The starting design was a 69-residue minibinder against the bacterial formate dehydrogenase accessory protein FdhE. Its first strand paired with a strand of the target, while two of its helices lay against a neighboring helical surface.

Target sequence: MVAKSDWTEGYCPICGKEPKIGEIRKDEEGKRYLFCHQCGFKWYFYRIKCPFCGNDEQQSLAYFEVEGEERYRVDVCNKCWRYIKTVELPKSSEEPNMDVEDIATLHLDMIAYDEGYN

Starting binder sequence: QKRVKIKDKELSAEYFKIIMKAVRDFFPKNPLKNPKIKRYLREVLERFAKKFPPAQAAQLEKFIEILKQ

The two are predicted to dock like this:
Amino acid sequence: MVAKSDWTEGYCPICGKEPKIGEIRKDEEGKRYLFCHQCGFKWYFYRIKCPFCGNDEQQSLAYFEVEGEERYRVDVCNKCWRYIKTVELPKSSEEPNMDVEDIATLHLDMIAYDEGYN
Amino acid sequence: QKRVKIKDKELSAEYFKIIMKAVRDFFPKNPLKNPKIKRYLREVLERFAKKFPPAQAAQLEKFIEILKQ
Repeated sequence: MVAKSDWTEGYCPICGKEPKIGEIRKDEEGKRYLFCHQCGFKWYFYRIKCPFCGNDEQQSLAYFEVEGEERYRVDVCNKCWRYIKTVELPKSSEEPNMDVEDIATLHLDMIAYDEGYN
Repeated sequence: QKRVKIKDKELSAEYFKIIMKAVRDFFPKNPLKNPKIKRYLREVLERFAKKFPPAQAAQLEKFIEILKQ
């Protein structure tokens, strides 16, 4: 399937499923990319927008960081109460294995659940 | 966008079920060959094992052992 360069939706352009994890690339001026939970396809999505409900009101969007784990954050939407884990990649970073990063951050899923997010 | 800093949390037995399901689903689908990635994931699982009582931690040990090979 050919990637759609003008795709602006929060769901996967290949299979229509939700993202499981995202990344922010500092070597691309902080652009955010999402990764499909089903097929692993990577696509660009606006950073200050909920990929699940489309909410772009900045004051209703937040993120959490655990002290000592600044590689990761949990982006949350206070309109639909969904979250997505995000890897902050420094400049010149190789693409990580996102299945590994998902496992490495299971404790962040638990924090999100404790705060009322899904 | 508001940033919130938090301290790491203790994990409950309910969260152990979530971790074990994710780990069991991961390994059949992901044959890891890169030694650096294998070591990183092993260290992650070892940290998880330390957060749980010995009976639960033992269930993670088979995956930790796979990552040593």

Every structure here was computed, and every verdict on binding came from a prediction, not a measurement.

Binder Lys2, Val4 and Ile6 made backbone hydrogen bonds along the target strand, from Leu61 to Glu67. On the binder's first helix, Tyr15, Ile19, Ala22 and Phe26 faced a largely nonpolar stretch of the target that included Val100, Ile103, Leu106 and Met110. The second helix met target Val100 and Ala104. This design served as the first lead.

The first edit was K9E, in the loop after the binder's strand, where Lys9 rested against target Ile111 and formed a salt bridge with Asp114. The design ranked worse and was set aside. It had no reliable pose to inspect, but a glutamate would plausibly turn attraction to Asp114 into repulsion.

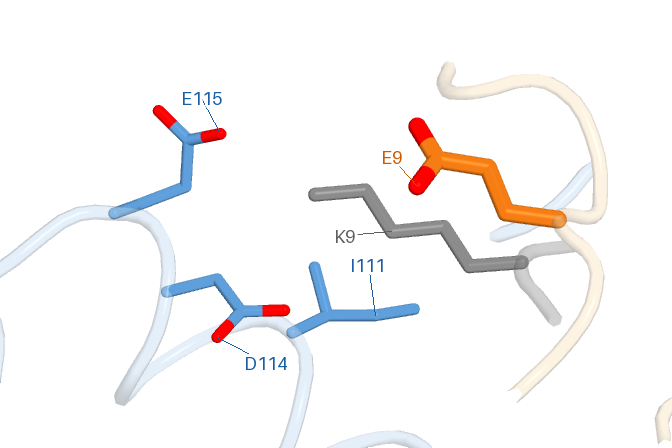
K9E near target Ile111, Asp114 and Glu115, with the old side chain gray, the new one orange and target residues blue. These views use one predicted model apiece and draw its polar contacts as dashes; a bond that most other predictions lack is treated as absent in the text.

K9M replaced the same lysine, beside target Ile111 and Asp114, with an uncharged chain of similar length. It underperformed in silico, again without a dependable pose. Since methionine brings no repulsion, the two results together suggested that the positive charge itself was useful.

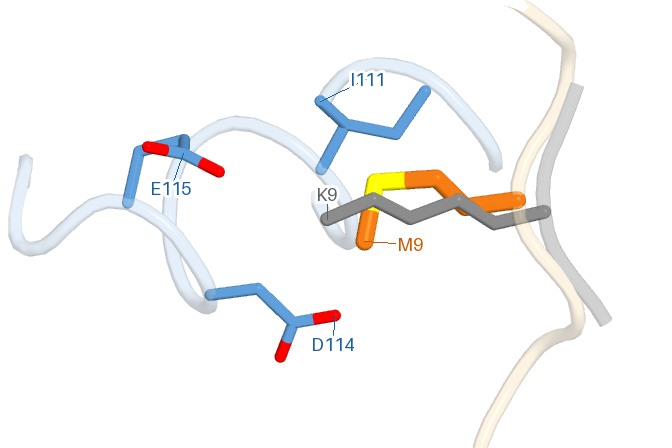
K9M beside target Ile111, Asp114 and Glu115.

Y15F removed the hydroxyl from binder Tyr15, which lay against target Met110 and Asp114 and hydrogen bonded to the latter. The ranking was essentially unchanged, and the current lead stayed. Phenylalanine settled against Leu106, His107 and Met110, so either the hydrogen bond was worth little or the new packing made up for it.

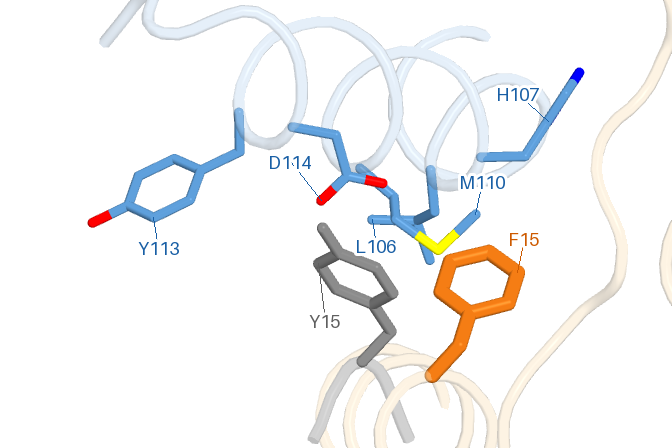
Y15F among target Leu106, His107, Met110 and Asp114.

In the binder's second helix, I37T altered an isoleucine that only grazed target Asn97 and Val100. The modelled interaction got stronger, and this design became the current lead. Threonine packed against Val100, although binder Lys5 lost its salt bridge to target Glu70. A smaller, partly polar side chain may have sat more easily at this edge of the nonpolar surface.

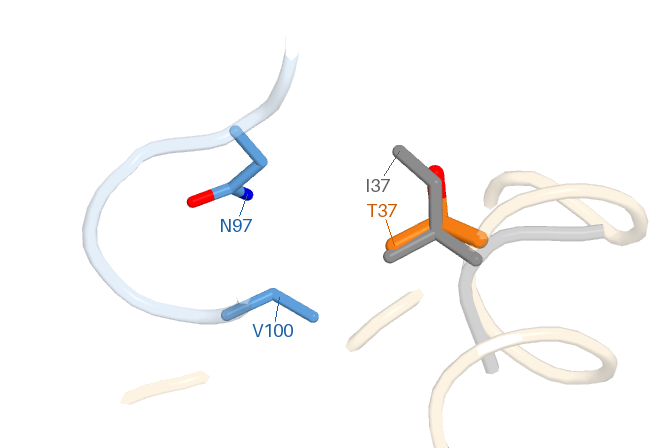
I37T next to target Asn97 and Val100.

The next design combined K7P and D8E in the loop following the binder's strand. Lys7 had only brushed target Val66 and Glu67, while Asp8 packed on Val66 and sat near the like charge of Glu69. The pair outperformed the current lead in silico, and both edits were kept.

Pro7 still made little contact, and Glu8 gave up the Val66 packing while remaining near Glu69. The bridge from binder Lys5 to target Glu70 returned, but some second-helix packing disappeared, including that of Thr37. Proline may have stiffened the loop, though neither edit could be credited alone.

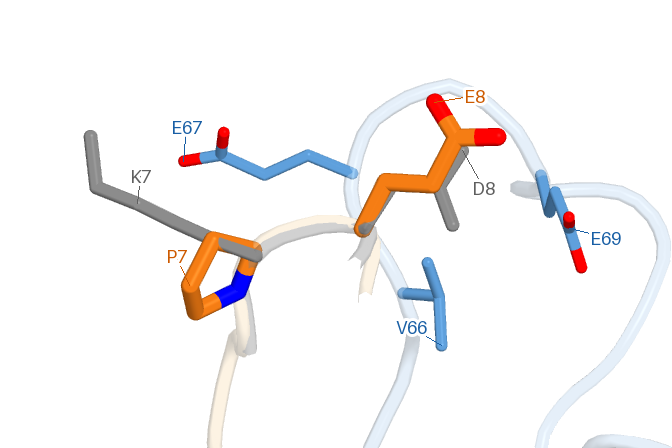
K7P and D8E alongside target Val66, Glu67 and Glu69.

F26N put a small amide in the binder's first helix, where a phenyl ring had covered target Asp99, Val100 and Ile103. The design ranked far worse and was dropped. No trustworthy pose emerged, but asparagine was probably too short and polar to cover the valine and isoleucine.

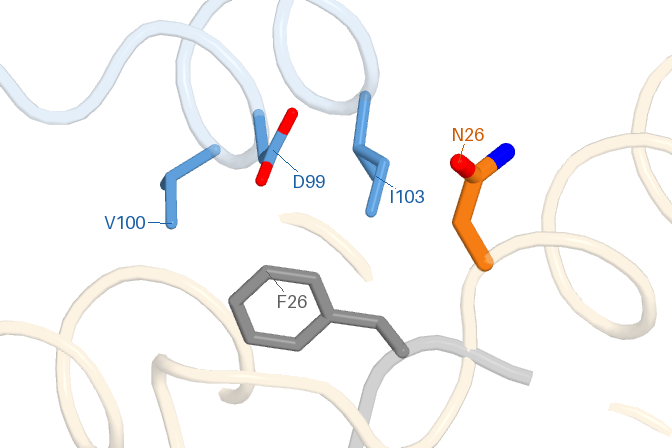
F26N by target Asp99, Val100 and Ile103.

F48Y added a hydroxyl to a ring in the binder's second helix that packed on target Ile103 and Ala104. This design ranked better and took over as the current lead. Tyrosine kept the Ile103 contact and hydrogen bonded to the backbone of Ile103, Ala104 and Leu106. Backbone groups at the end of a helical turn often lack partners, and the hydroxyl probably supplied one. Binder Leu32 also gained contact with target Val100.

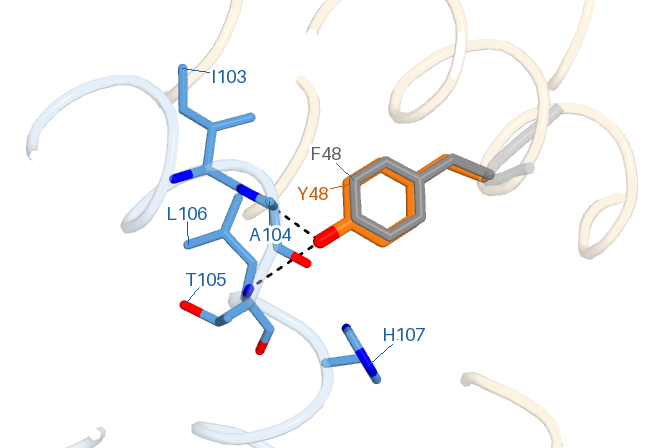
F48Y with the target segment from Ile103 to His107.

F26W enlarged the binder ring that lay over target Asp99, Val100 and Ile103. The modelled interaction became much weaker, and the edit was discarded. Tryptophan touched the same residues, but farther along the helix binder Tyr15 lost its contacts with target Leu106 and His107 and bonded to Asp114 instead. The larger ring may have shifted the helix. Taken with the asparagine result, this suggested a site that needed a nonpolar group of about phenylalanine's size.

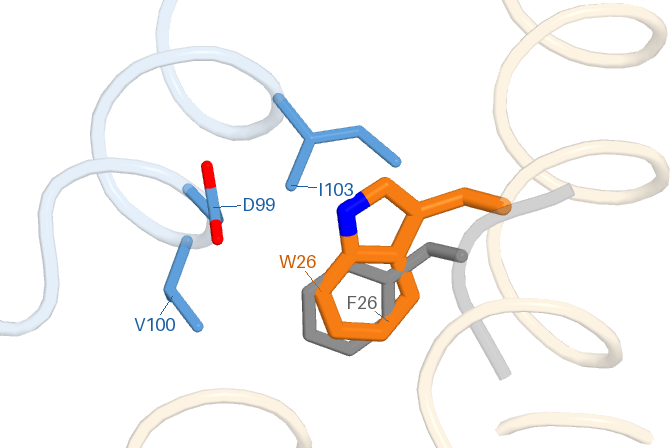
F26W against target Asp99, Val100 and Ile103.

On the binder's strand, I6V shortened a residue that packed on target Phe64 and Ile111 and made backbone hydrogen bonds with Glu65 and Glu67. The design ranked about level with the current lead and was not adopted. Valine preserved the backbone bonds and packed on Val66 instead. Both side chains are β-branched and suit a strand, which probably explained the tolerance.

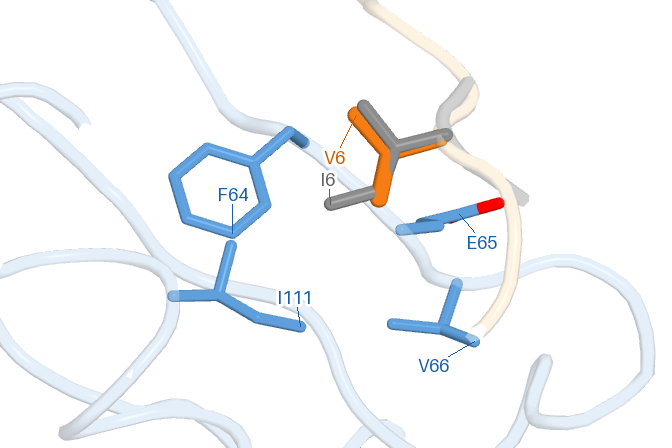
I6V among target Phe64, Glu65, Val66 and Ile111.

I19V made the same substitution in the binder's first helix, where Ile19 leaned on target Leu106. The design underperformed badly in silico and was not kept. Valine still touched Leu106, while binder Tyr15 lost its hydrogen bond to that residue's backbone. These modest changes did not explain so large a drop, though valine's shorter reach and poorer helix propensity may have contributed.

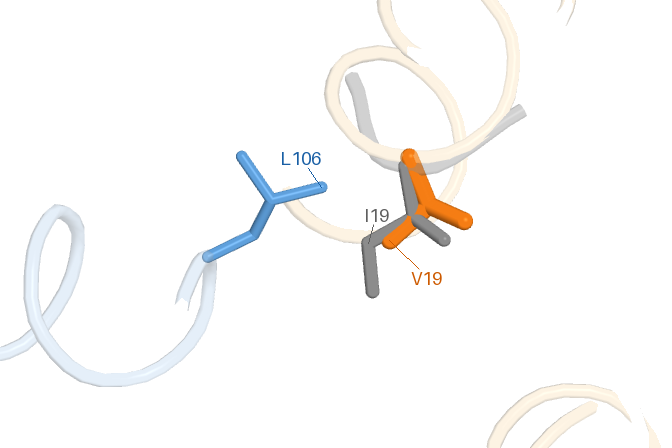
I19V facing target Leu106.

P7N replaced the binder's loop proline, which scarcely met target Val66 and Glu67. The modelled interaction weakened, so proline stayed. Asparagine made equally little contact, and binder Leu32 lost its packing on target Val100. Proline's value may therefore have lain in restraining the backbone.

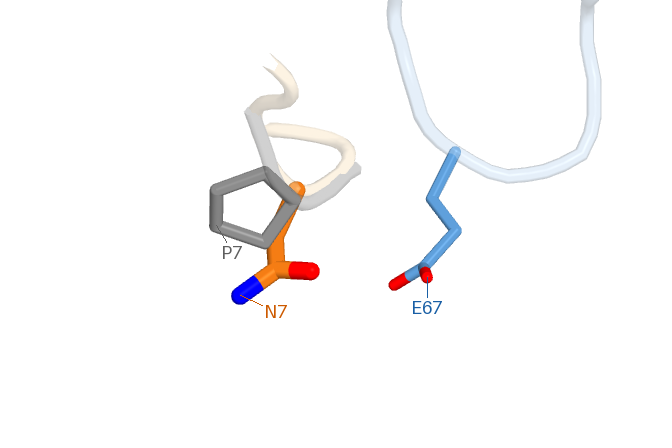
P7N near target Glu67.

L32V shortened the leucine in the loop between the binder's helices, which rested on target Val100. This design ranked worse and was left behind. Valine held no consistent contact with the target, and binder Tyr15 came away from Leu106 and His107, although binder Leu41 and Val44 reached Ile103. The shorter side chain may have let the helices settle differently.

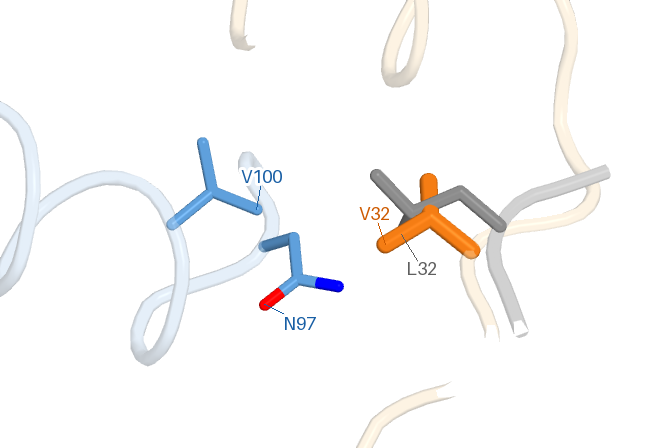
L32V near target Asn97 and Val100.

At the binder's N-terminus, Q1L replaced a glutamine that nestled among target Ile48, Leu61, Ala62 and Tyr63 and hydrogen bonded to Asp75. The modelled interaction got far weaker, and the current lead stood. Leucine kept most of the packing but lost Ala62 and the hydrogen bond. Its branched shape may have fitted poorly at this partly polar site.

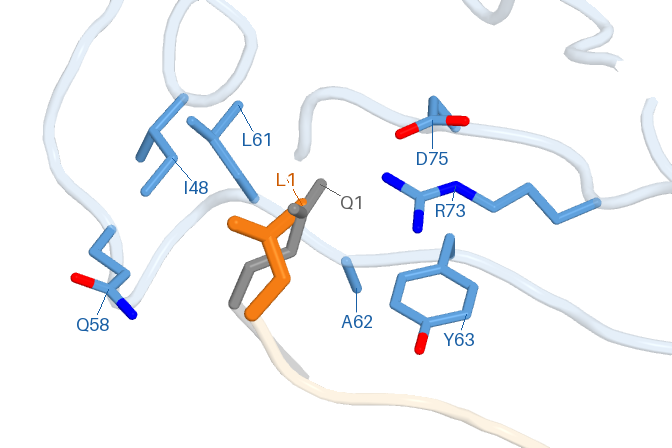
Q1L among target Ile48, Leu61, Ala62, Tyr63 and Asp75.

L41W and Y48R came together in the binder's second helix. Leu41 had packed on target Val100, and Tyr48 had packed on Ile103 while bonding to the nearby backbone. The design ranked far worse, and neither edit was retained. It yielded no credible pose. Tryptophan might have crowded Val100, or arginine might have failed to replace the ring and hydroxyl, but the effects could not be separated.

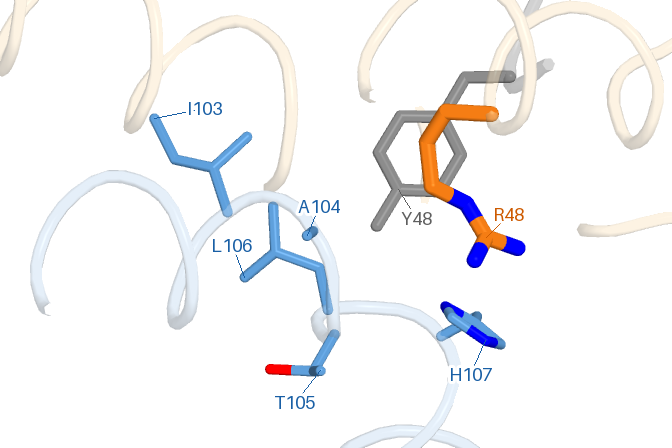
Y48R laid onto the earlier design's pose, beside target Ile103 to His107.

Q1P revisited the terminal glutamine, with its packing on target Ile48 and Leu61 to Tyr63 and its bond to Asp75. The design performed about equally in silico, so glutamine remained. Proline packed on Ile48, Gln58, Leu61 and Ala62 without that hydrogen bond. The bond was thus dispensable, and leucine's result more likely reflected shape. Both glutamine and proline touched Ala62, whereas leucine did not.

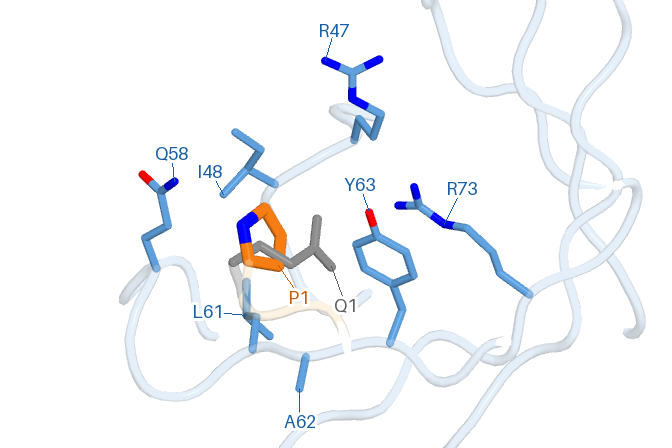
Q1P among target Ile48, Gln58, Leu61 and Ala62.

Another design paired K2M with I19Y. Binder Lys2 made backbone hydrogen bonds with target Leu61 and Tyr63, and Ile19 packed on Leu106. The pair underperformed by a wide margin in silico and was dropped. Both new residues kept those contacts, but binder Tyr15 and Tyr48 lost bonds to the target backbone at Leu106 and Ile103, respectively. The bulky Tyr19 may have disturbed that region, though the methionine could not be ruled out.

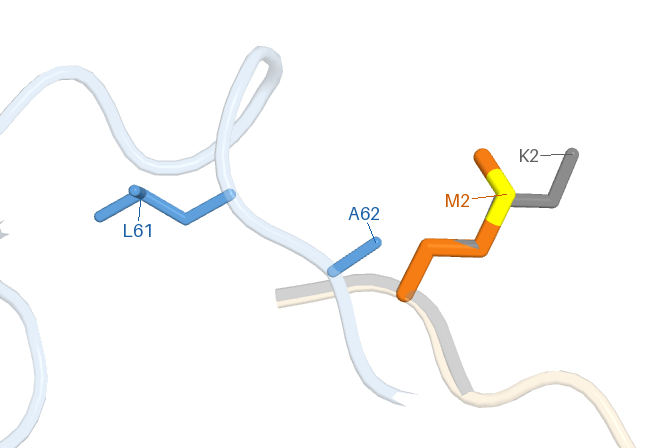
K2M next to target Leu61 and Ala62.

Y15V removed the binder ring that by then packed on target Leu106, His107 and Met110 and hydrogen bonded to the Leu106 backbone. The modelled interaction strengthened, making this the current lead. Valine kept His107 and Met110, and binder Ile18 came into contact with Leu106 and Met110, though binder Leu32 left Val100. Since phenylalanine had earlier made no real difference, the gain probably came from shedding bulk and letting the helix sit closer.

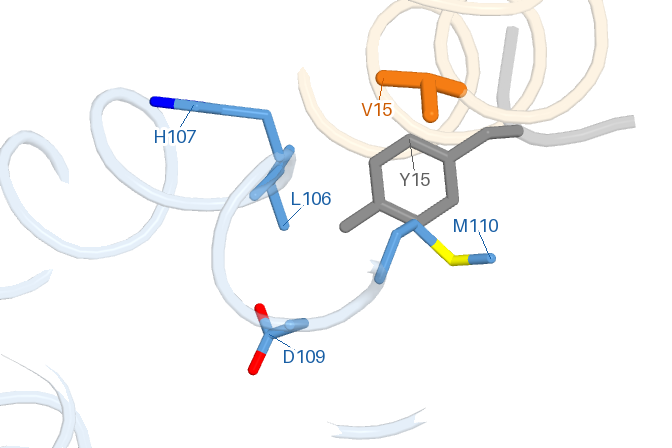
Y15V beside target Leu106, His107 and Met110.

Y40Q changed a tyrosine in the binder's second helix that packed on target Val100 and Glu101 and hydrogen bonded to Arg71, Tyr72 and Glu101. The design outperformed the current lead in silico and replaced it. Glutamine bonded instead to Glu94 and the backbone of Asn97, in a target loop. Binder Lys36 traded its salt bridge with Glu94 for packing, Arg39 formed a bridge there, and Val44 gained contact with target Ile103. A slim, flexible amide probably suited this polar loop better than a rigid ring.

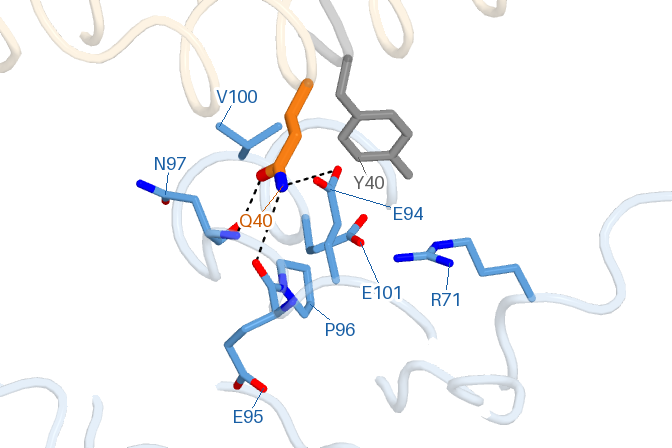
Y40Q among target Arg71, Glu94, Asn97, Val100 and Glu101.

That design was the best overall. It carried K7P, D8E, Y15V, I37T, Y40Q and F48Y, ranked far better than the start, and had a confidently predicted interface.

Final binder sequence: QKRVKIPEKELSAEVFKIIMKAVRDFFPKNPLKNPKTKRQLREVLERYAKKFPPAQAAQLEKFIEILKQ

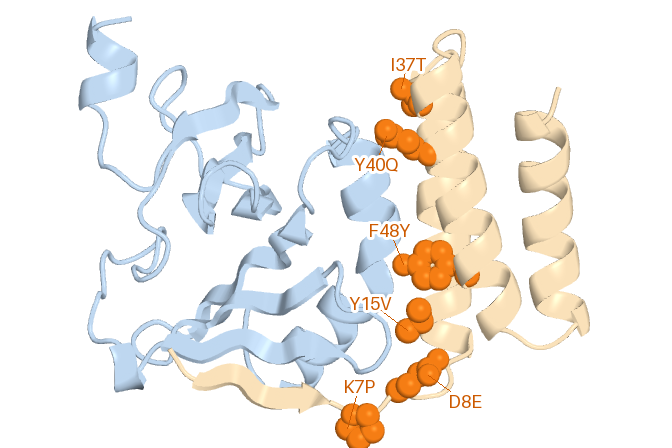
The final complex, with the target pale blue, the binder pale orange and the side chains that differ from the start as orange spheres.

The predictions favored a binder whose residues 2, 4 and 6 paired with the target strand from Leu61 to Glu67, with isoleucine or valine at position 6 and glutamine or proline at position 1. In the following loop, they preferred proline to asparagine at position 7 and lysine at position 9, although that lysine showed no steady contact in the final model.

Against the target's helical surface, they favored nonpolar side chains of well-matched size: a compact valine at binder position 15 for Met110, isoleucine at 19 for Leu106, phenylalanine at 26 for Val100 and Ile103, and leucine at 32 in the nearby loop. Polar groups paid off along the second helix, with threonine at 37, glutamine at 40 toward the Glu94 loop, and tyrosine at 48 bonding to the target backbone.

The changes to avoid, by these predictions, were leucine at binder position 1, loss of the positive charge at 9, shortening to valine at 19 or 32, and either a small polar residue or a larger ring at 26.